# Mutational analysis of an antibody Fv designed against Mpe_A2093

The target was the UPF0225 protein Mpe_A2093 from Pseudomonadota. The binding site comprised several strands, part of a helix, a long central loop and the C-terminal tail. All structures and binding effects reported here were predicted by computation, and none was measured.

Target sequence: MVPDAKHAPLPCPCGRPAYDRCCGRHVGTALPAPDAETLMRSRYSAFVLDRREHLLATWHASTRPAAIEPPPPGLRWLGLEVRQHRLTGPDAAEVEFVARSKLAGRAHRLHERSRFVRDQGRWFYLDGEIDPPVAG

Starting Fv: VH: QVQLVQSGAEVKKPGASVKVSCKGSGYTFTDHRMHWVRQAPGQRLEWIGEINPEYGETRYNQKFKGRVTLTVDISASTAYMELSSLRSEDTAVYYCAREIRRKQALDIWGQGTLVTVSS VL: DVVMTQSPLSLPVTPGEPASISCRSSQSLFLFGYGSLLNWYLQKPGQSPQLLIYGAFNRFSGVPDRFSGSGSGTDFTLKISRVEAEDVGVYYCMQSLSDESTFGQGTKVEIK

Predicted starting complex, target first:
């Protein structure tokens, strides 16, 4: 059911049409992401929306930082491109993505191959490699 | 325990090459990028480059591009830095240092290798 | 090319008193998803550098809590709440945001 025009759904920061039906299903809720890509998208949206508790809760305990730095004022998000999602084992996955942002007139590009693990039925971000080699 | 152990001091003439080794132990060698940093007498630390041991992918300080080559031998858990066309200003202590995955910081450093370039 | 500028370059201290070291970068060190990619190292006399702080404020394992880091963007500070004799050496900030990592000039801390 589509809400009325003055309450149209907000687009999802991850690039999909409706936040409430996409990343908003998982950010700040008890509904676990069904796979690593869904989790990665929800974490991107959480960074954009400064939902640091979601970021910490979905970070595997073995690699979790003590705190997450808040975004600086004036940071603009330019988009997310998911390039690859693959299972590397029954409880392990990788997601490769590019995220673009702009701060103080400078564009920045984060290219990461992220590792995810499933632990007790839930997916967690483990770590990642920035600027991974181009797949050959 | 995690360690990086470097090869011994070297004395070279201008125009020669040097190859410094850095053997890692106590960790999974391919999980961490390896960096090389030098320090000339009385000078600041100077970054030379880095290598991803899993893929062999390298990045170099533009100052050294064309003279420096970083390689690894995964089976020996050893990284190498080769610097060619040596000059007297290349006299320095050369360090290898391990990068913490995701954190972009150098948590374990080798003991340093003094390279002296003199006529 | 990211230029890192430290001040002071020489810092004589009295044991038990605080010390503060400034590091400024020529451009913002913020990376989405990672925060400020600014690290602090101590090189004690005759030793290899050792990591103190990563990500501007995260104390590395085993580093005493008298060391703290702060700052964001282009301006960063390392503080020692009460200097001890073992804290002497040269302190370096390092940025790891760009393709070419760069260090500050170093701050020599010594007992006066």
């Amino acid at each position: 059911m589509v809400p009325d025009a003055k309450h149209a759904p907000l687009p999802c920061p991850c690039g999909r049409p409706a936040y409430d039906r996409c990343c908003g299903r998982h950010v700040g809720t008890a509904l676990p992401a069904p796979d690593a890509e869904t989790l990665m998208r929800s974490r991107y949206s959480a960074f954009v929306l400064d939902r640091r508790e979601h970021l910490l809760a979905t970070w595997h305990a073995s690699t979790r930082p003590a705190a997450i730095e808040p975004p600086p004022p004036g940071l603009r998000w330019l988009g997310l491109e998911v390039r690859q999602h693959r299972l590397t084992g029954p409880d392990a996955a990788e997601v490769e993505f590019v995220a673009r942002s702009k701060l103080a007139g400078r564009a920045h590009r984060l290219h990461e191959r992220s590792r995810f693990v499933r632990d007790q039925g839930r997916w967690f971000y483990l770590d990642g490699e920035i600027d991974p080699p181009v797949a050959g | 325990q995690v360690q990086l152990v470097q090869s011994g001091a070297e004395v070279k003439k201008p125009g020669a090459s040097v190859k410094v080794s850095c053997k890692g132990s106590g960790y999974t060698f391919t999980d961490h990028r390896m960096h090389w940093v030098r320090q000339a007498p009385g000078q600041r630390l100077e970054w030379i480059g880095e290598i991803n041991p899993e893929y062999g992918e390298t990045r170099y300080n533009q100052k050294f591009k064309g003279r420096v080559t970083l390689t690894v031998d995964i089976s020996a858990s050893t990284a190498y830095m080769e610097l060619s066309s040596l000059r007297s200003e290349d006299t320095a202590v050369y360090y290898c240092a391990r990068e913490i995955r995701r954190k972009q910081a150098l948590d374990i450093w080798g003991q340093g290798t003094l390279v002296t370039v003199s006529s | 090319d990211v230029v890192m500028t430290q001040s002071p370059l020489s810092l004589p201290v009295t044991p038990g008193e605080p010390a503060s070291i400034s590091c400024r970068s020529s451009q913002s060190l913020f990376l989405f998803g990672y925060g400020s990619l600014l690290n602090w190292y101590l090189q004690k006399p005759g030793q290899s550098p050792q990591l103190l702080i990563y990500g501007a404020f995260n104390r590395f394992s085993g580093v005493p809590d008298r060391f703290s880091g702060s700052g964001s963007g282009t301006d960063f500070t390392l503080k020692i709440s009460r200097v001890e004799a073992e804290d002497v050496g040269v302190y370096y900030c390092m940025q790891s945001l760009s393709d070419e990592s760069t260090f500050g000039q170093g701050t020599k801390v010594e007992i006066k």

Antibody residues are marked HC (heavy chain) or LC (light chain) and numbered sequentially along each chain. Unmarked residues belong to the target. Each mutant was built on and compared with the incumbent, the best design up to that point.

(1) HC N52R replaced a CDR-H2 asparagine that hydrogen-bonded to E129. The modelled interaction got stronger, and the mutant became the incumbent. The arginine formed a salt bridge with E129, hydrogen-bonded to the D131 backbone and lay against P133, while LC F30 gained contact with E69. A long, positive side chain probably suited this acidic stretch.

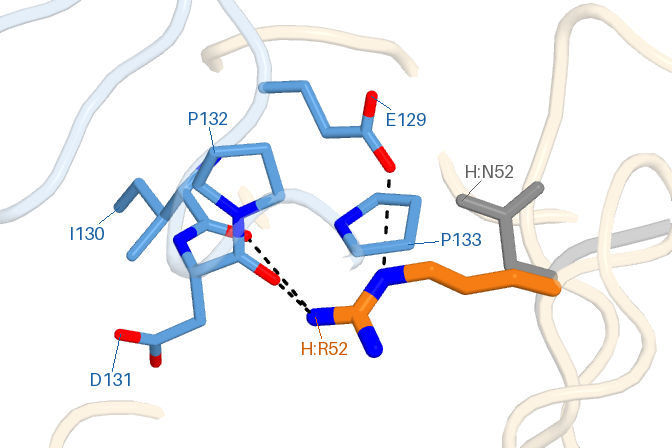
HC N52R beside target residues E129 to P133, with the old side chain in gray, the new one in orange and the target's residues in blue. These views use one predicted model apiece and draw its polar contacts as dashes; some don't hold up in repeat predictions, and the text doesn't count them.

(2) HC R52L and HC R101E replaced that arginine and one in CDR-H3, which paired with D127 close to R115. The calculation strongly disfavored the pair, and it was discarded. No reliable binding pose emerged. Leucine cannot form a salt bridge and glutamate would be expected to repel D127, but the two effects were not separated.

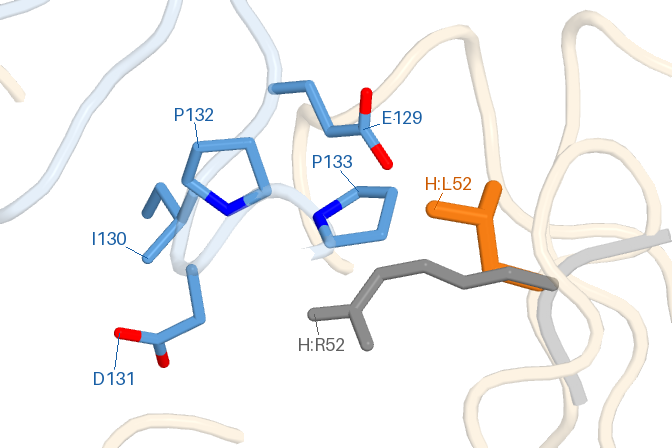
HC R52L, superimposed on the incumbent's pose, with target residues E129 to P133.

(3) LC F32P changed a CDR-L1 phenylalanine that rested against Y44 and F47. It was predicted to stabilize the complex and was carried forward. The proline instead met L75, W77, S101 and H108, and HC D31 gained a salt bridge with R115, although LC Q27 lost R106 and LC F30 lost P71 and L75. The compact ring may have settled the loop against the strands while restraining its backbone.

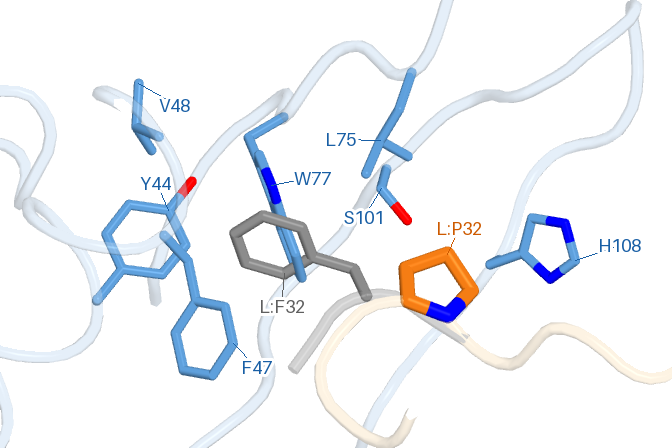
LC F32P among target residues Y44, F47, L75, W77, S101 and H108.

(4) HC R52W put tryptophan in place of the arginine that engaged E129, P133 and the backbone of I130 and D131. The modelled interaction got much weaker, and the incumbent stood. The antibody could not be placed with confidence. A bulky, neutral ring presumably could not reproduce the arginine's charge pairing and hydrogen bonds.

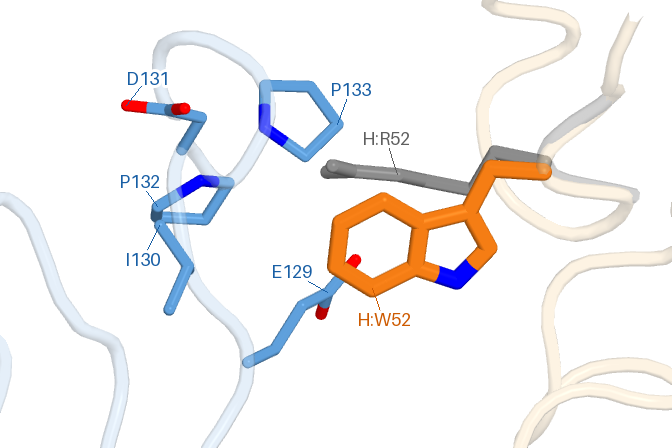
HC R52W, overlaid on the incumbent's pose, with target residues E129 to P133.

(5) HC D31W altered the CDR-H1 aspartate paired with R115, and LC N58F a CDR-L2 asparagine that grazed P65, A66 and A67. Together they were predicted to destabilize the complex, and neither was kept. The tryptophan leaned on R115, and the phenylalanine found no lasting partner. The pose shifted, separating LC F30 from E69 and LC F57 from A67. Either mutation could have been responsible.

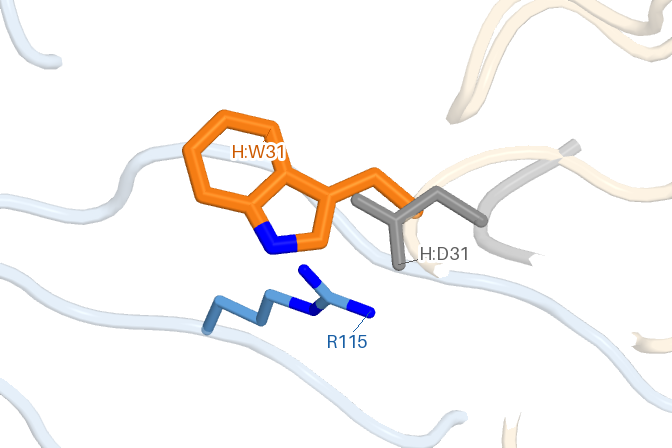
HC D31W next to target residue R115.

(6) HC R102G removed a CDR-H3 side chain that lay against W59, Y125 and D127 and hydrogen-bonded to Y125; the residue's backbone also bonded to that of G128. Strongly disfavored by the calculation, this mutant was set aside. The antibody adopted a different pose, with the glycine only brushing I130 and D131. Lost contacts and added loop flexibility were both plausible causes.

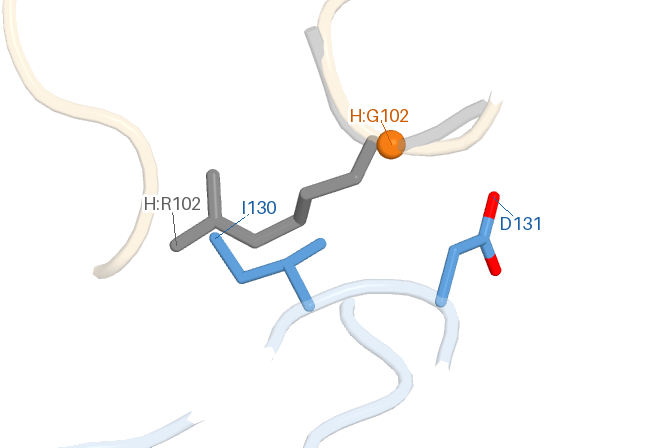
HC R102G near target residues I130 and D131, with the previous binder superimposed on the mutant's pose.

(7) LC G33M added a side chain to a CDR-L1 glycine that scarcely reached F47 and W77. Predicted stability was about the same, so the incumbent remained. The methionine nestled against F47, W77, F97 and L110, while HC R102 lost its packing with Y125. The added hydrophobic contact brought no evident net benefit.

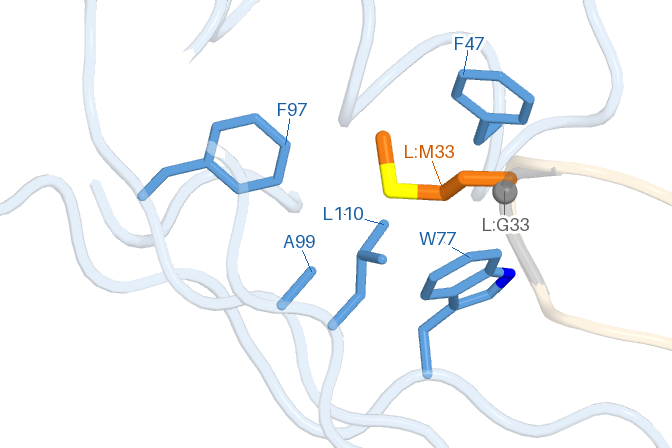
LC G33M with target residues F47, W77, F97, A99 and L110.

(8) HC E57L replaced a CDR-H2 glutamate lying against P133, and HC R102G again removed the arginine contacting W59, Y125, D127 and G128. The calculation favored this combination, which became the incumbent. The leucine only skimmed P133 and the glycine G128, while LC F30 regained L75. Comparison with mutant 6 showed that HC E57L rescued the glycine variant, although it was never tested alone. Removing a negative charge near the acidic tail may have helped, but the contacts did not explain the reversal.

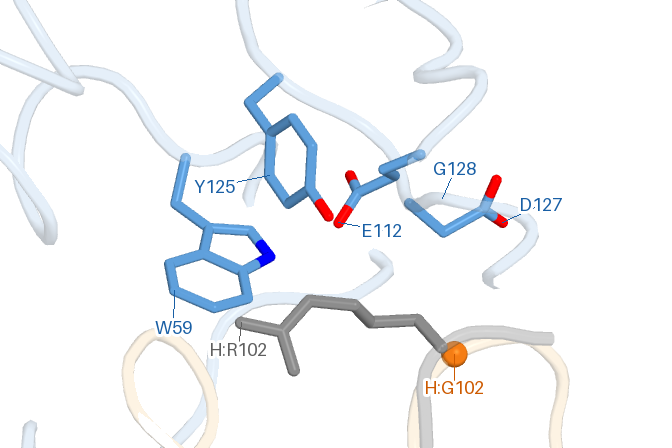
HC R102G with target residues W59, E112, Y125, D127 and G128.

(9) LC S36T added a methyl group to a CDR-L1 serine that hydrogen-bonded to E69 through both backbone and side chain. The modelled interaction weakened, and serine was retained. Threonine kept both bonds, but LC Y34 traded its hydrogen bond with E112 for one to the G128 backbone. LC F30 lost L75 and LC F57 lost A67, whereas HC Q104 gained I130 and LC L31 gained L110. The branched side chain may have nudged its neighbors into a poorer arrangement.

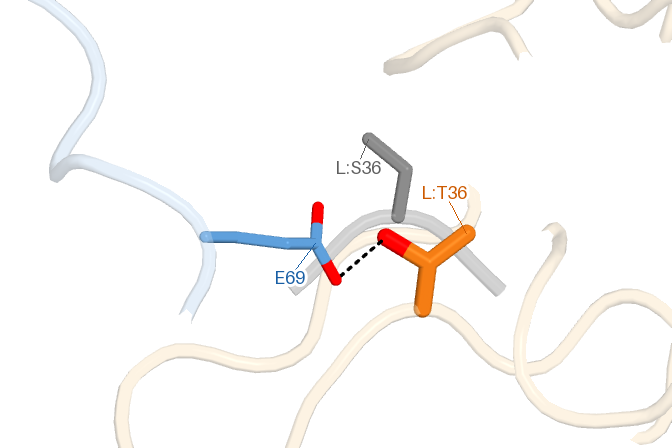
LC S36T beside target residue E69.

(10) LC N58W replaced the CDR-L2 asparagine, which by then hydrogen-bonded to the A66 backbone. The calculation showed no clear preference, and the mutation was not adopted. Tryptophan spread over P65, A66 and A67, while LC F30 lost L75 and LC F57 lost A67. The new packing perhaps only offset these contacts and the forfeited hydrogen bond.

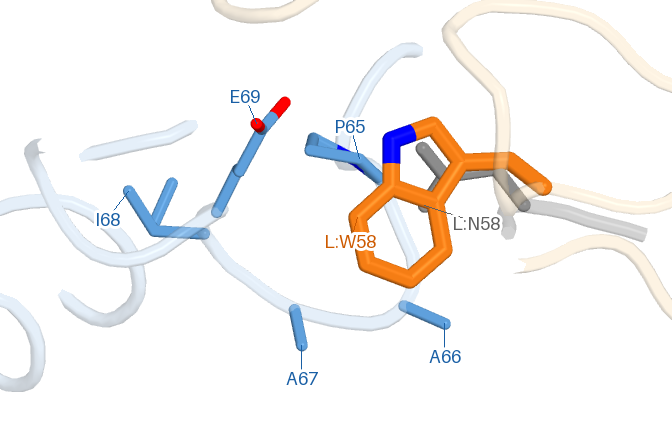
LC N58W along target residues P65 to E69.

(11) LC L31H exchanged a CDR-L1 leucine in contact with H108 for histidine. This was predicted to destabilize the complex, so the leucine stayed. Histidine met L110 instead of H108, and its polar ring was probably a poorer match for this partly hydrophobic strand surface.

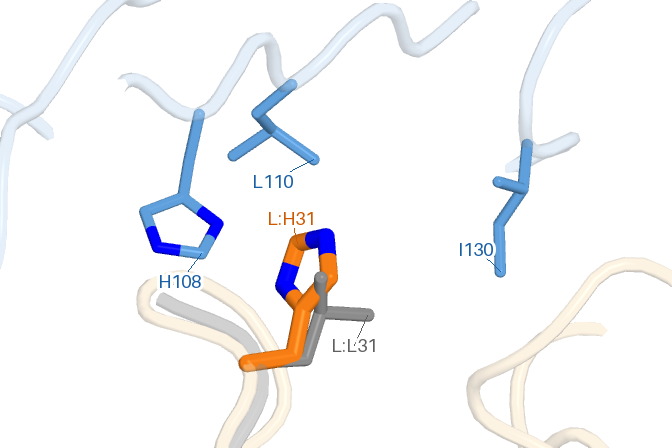
LC L31H with target residues H108, L110 and I130.

(12) HC Q104H, in CDR-H3, was combined with LC G33M; the glutamine had lightly touched I130, and the glycine F47 and W77. The modelled interaction was essentially unchanged, leaving the incumbent in place. Histidine settled against I130 and methionine against Y44, F47, W77, F97 and L110, while LC P32 lost L75. As in mutant 7, filling this aromatic patch appeared to offer little.

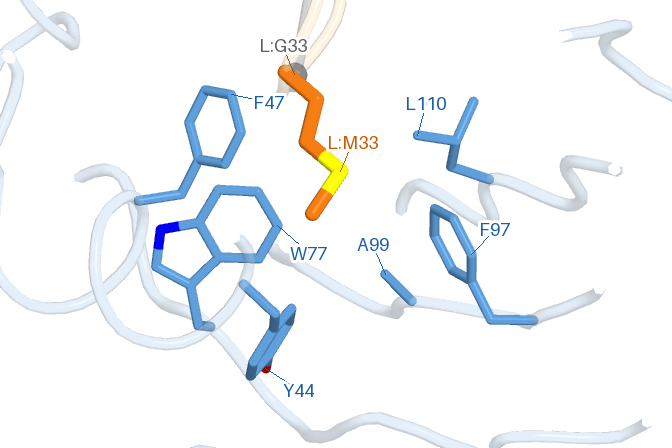
LC G33M among target residues Y44, F47, W77, F97 and L110.

(13) LC L31N and LC G35H changed two CDR-L1 residues, the leucine on H108 and a glycine at the edge of E69. A large destabilization was predicted, and both were dropped. The asparagine held no consistent contact, whereas the histidine pressed on I68 and E69. LC F30 gained L103, but LC Y34 lost its packing with E112 and LC N58 its bond to A66. A polar replacement for the leucine may again have been costly, as may crowding at the glycine site.

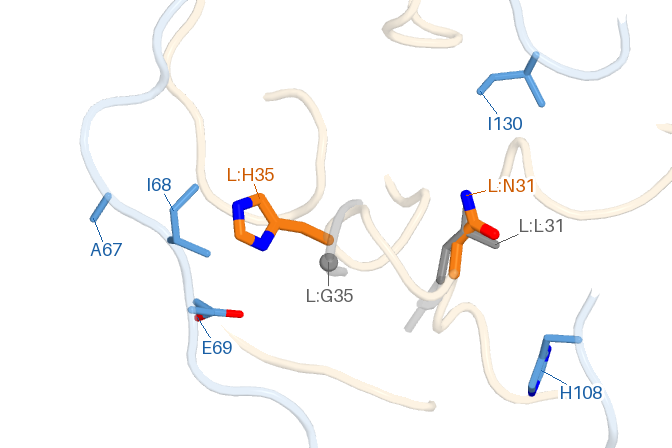
LC G35H and LC L31N with target residues A67, I68, E69, H108 and I130.

(14) LC F57M replaced a CDR-L2 phenylalanine resting on A67 and E69. It was neither favored nor disfavored by the calculation and was not kept. Methionine preserved both contacts and added I68, suggesting that nonpolar bulk sufficed here without an aromatic ring.

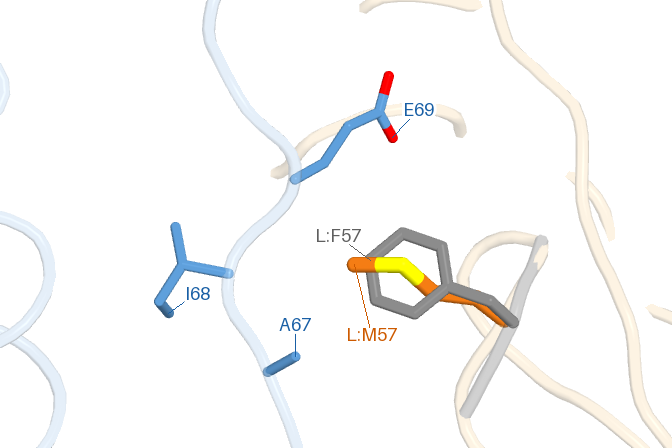
LC F57M against target residues A67, I68 and E69.

(15) HC D31L substituted leucine for the aspartate that formed a salt bridge with R115. Predicted stability hardly moved, and the incumbent was retained. Leucine made only marginal contact with R115. The salt bridge therefore seemed dispensable, and its loss alone was unlikely to explain mutant 5.

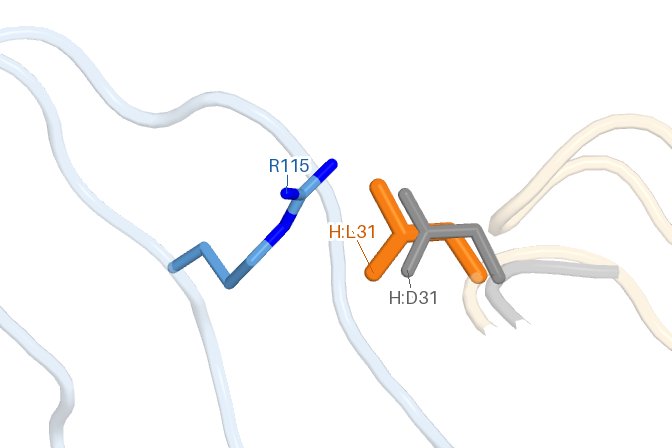
HC D31L beside target residue R115.

(16) LC F30Y added a hydroxyl to the CDR-L1 phenylalanine lying on E69, P72 and L75. The modelled interaction stayed about as strong, and phenylalanine was kept. Tyrosine held the same contacts and also reached L103, so the shared ring probably did most of the work.

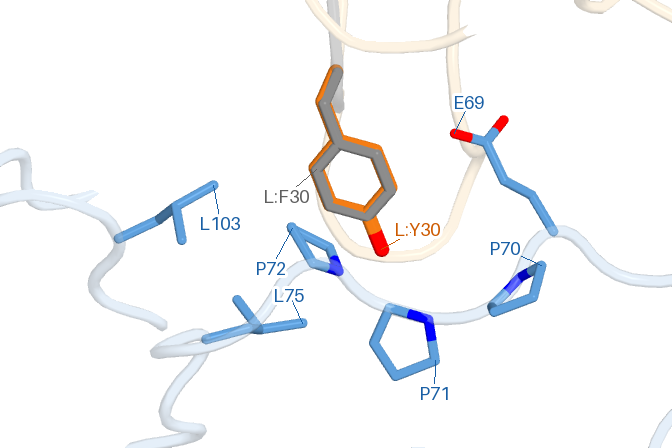
LC F30Y with target residues E69 to P72, L75 and L103.

The best design overall was mutant 8, which carried HC N52R, HC E57L, HC R102G and LC F32P. The calculation strongly favored it over the starting Fv, and its interface was predicted with confidence.

Final Fv: VH: QVQLVQSGAEVKKPGASVKVSCKGSGYTFTDHRMHWVRQAPGQRLEWIGEIRPEYGLTRYNQKFKGRVTLTVDISASTAYMELSSLRSEDTAVYYCAREIRGKQALDIWGQGTLVTVSS VL: DVVMTQSPLSLPVTPGEPASISCRSSQSLFLPGYGSLLNWYLQKPGQSPQLLIYGAFNRFSGVPDRFSGSGSGTDFTLKISRVEAEDVGVYYCMQSLSDESTFGQGTKVEIK

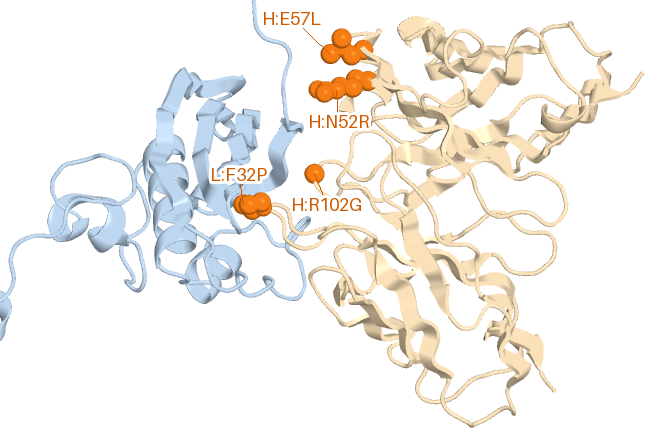
The final complex, with the target in pale blue, the binder in pale orange and side chains that differ from the start as orange spheres.

On the heavy chain, the predictions favored positive charge facing the acidic segment from D127 to D131. The clearest case was arginine at HC 52, which paired with E129; HC R101 paired with D127, and HC R33 and HC Y55 hydrogen-bonded to the I130 backbone and R113, respectively. Glycine at HC 102 was favored only alongside leucine at HC 57.

On the light chain, they favored proline at LC 32 against L75, W77, S101 and H108, leucine at LC 31 against H108, and serine rather than threonine at LC 36 facing E69. LC Y34 supplied packing on L110 and I130 and a hydrogen bond to E112. Tyrosine at LC 30, methionine at LC 33 or LC 57, tryptophan at LC 58 and leucine at HC 31 were tolerated without predicted gain. The predictions argued against tryptophan at HC 52, removing the positive charges at HC 52 and HC 101 together, and polar residues at LC 31.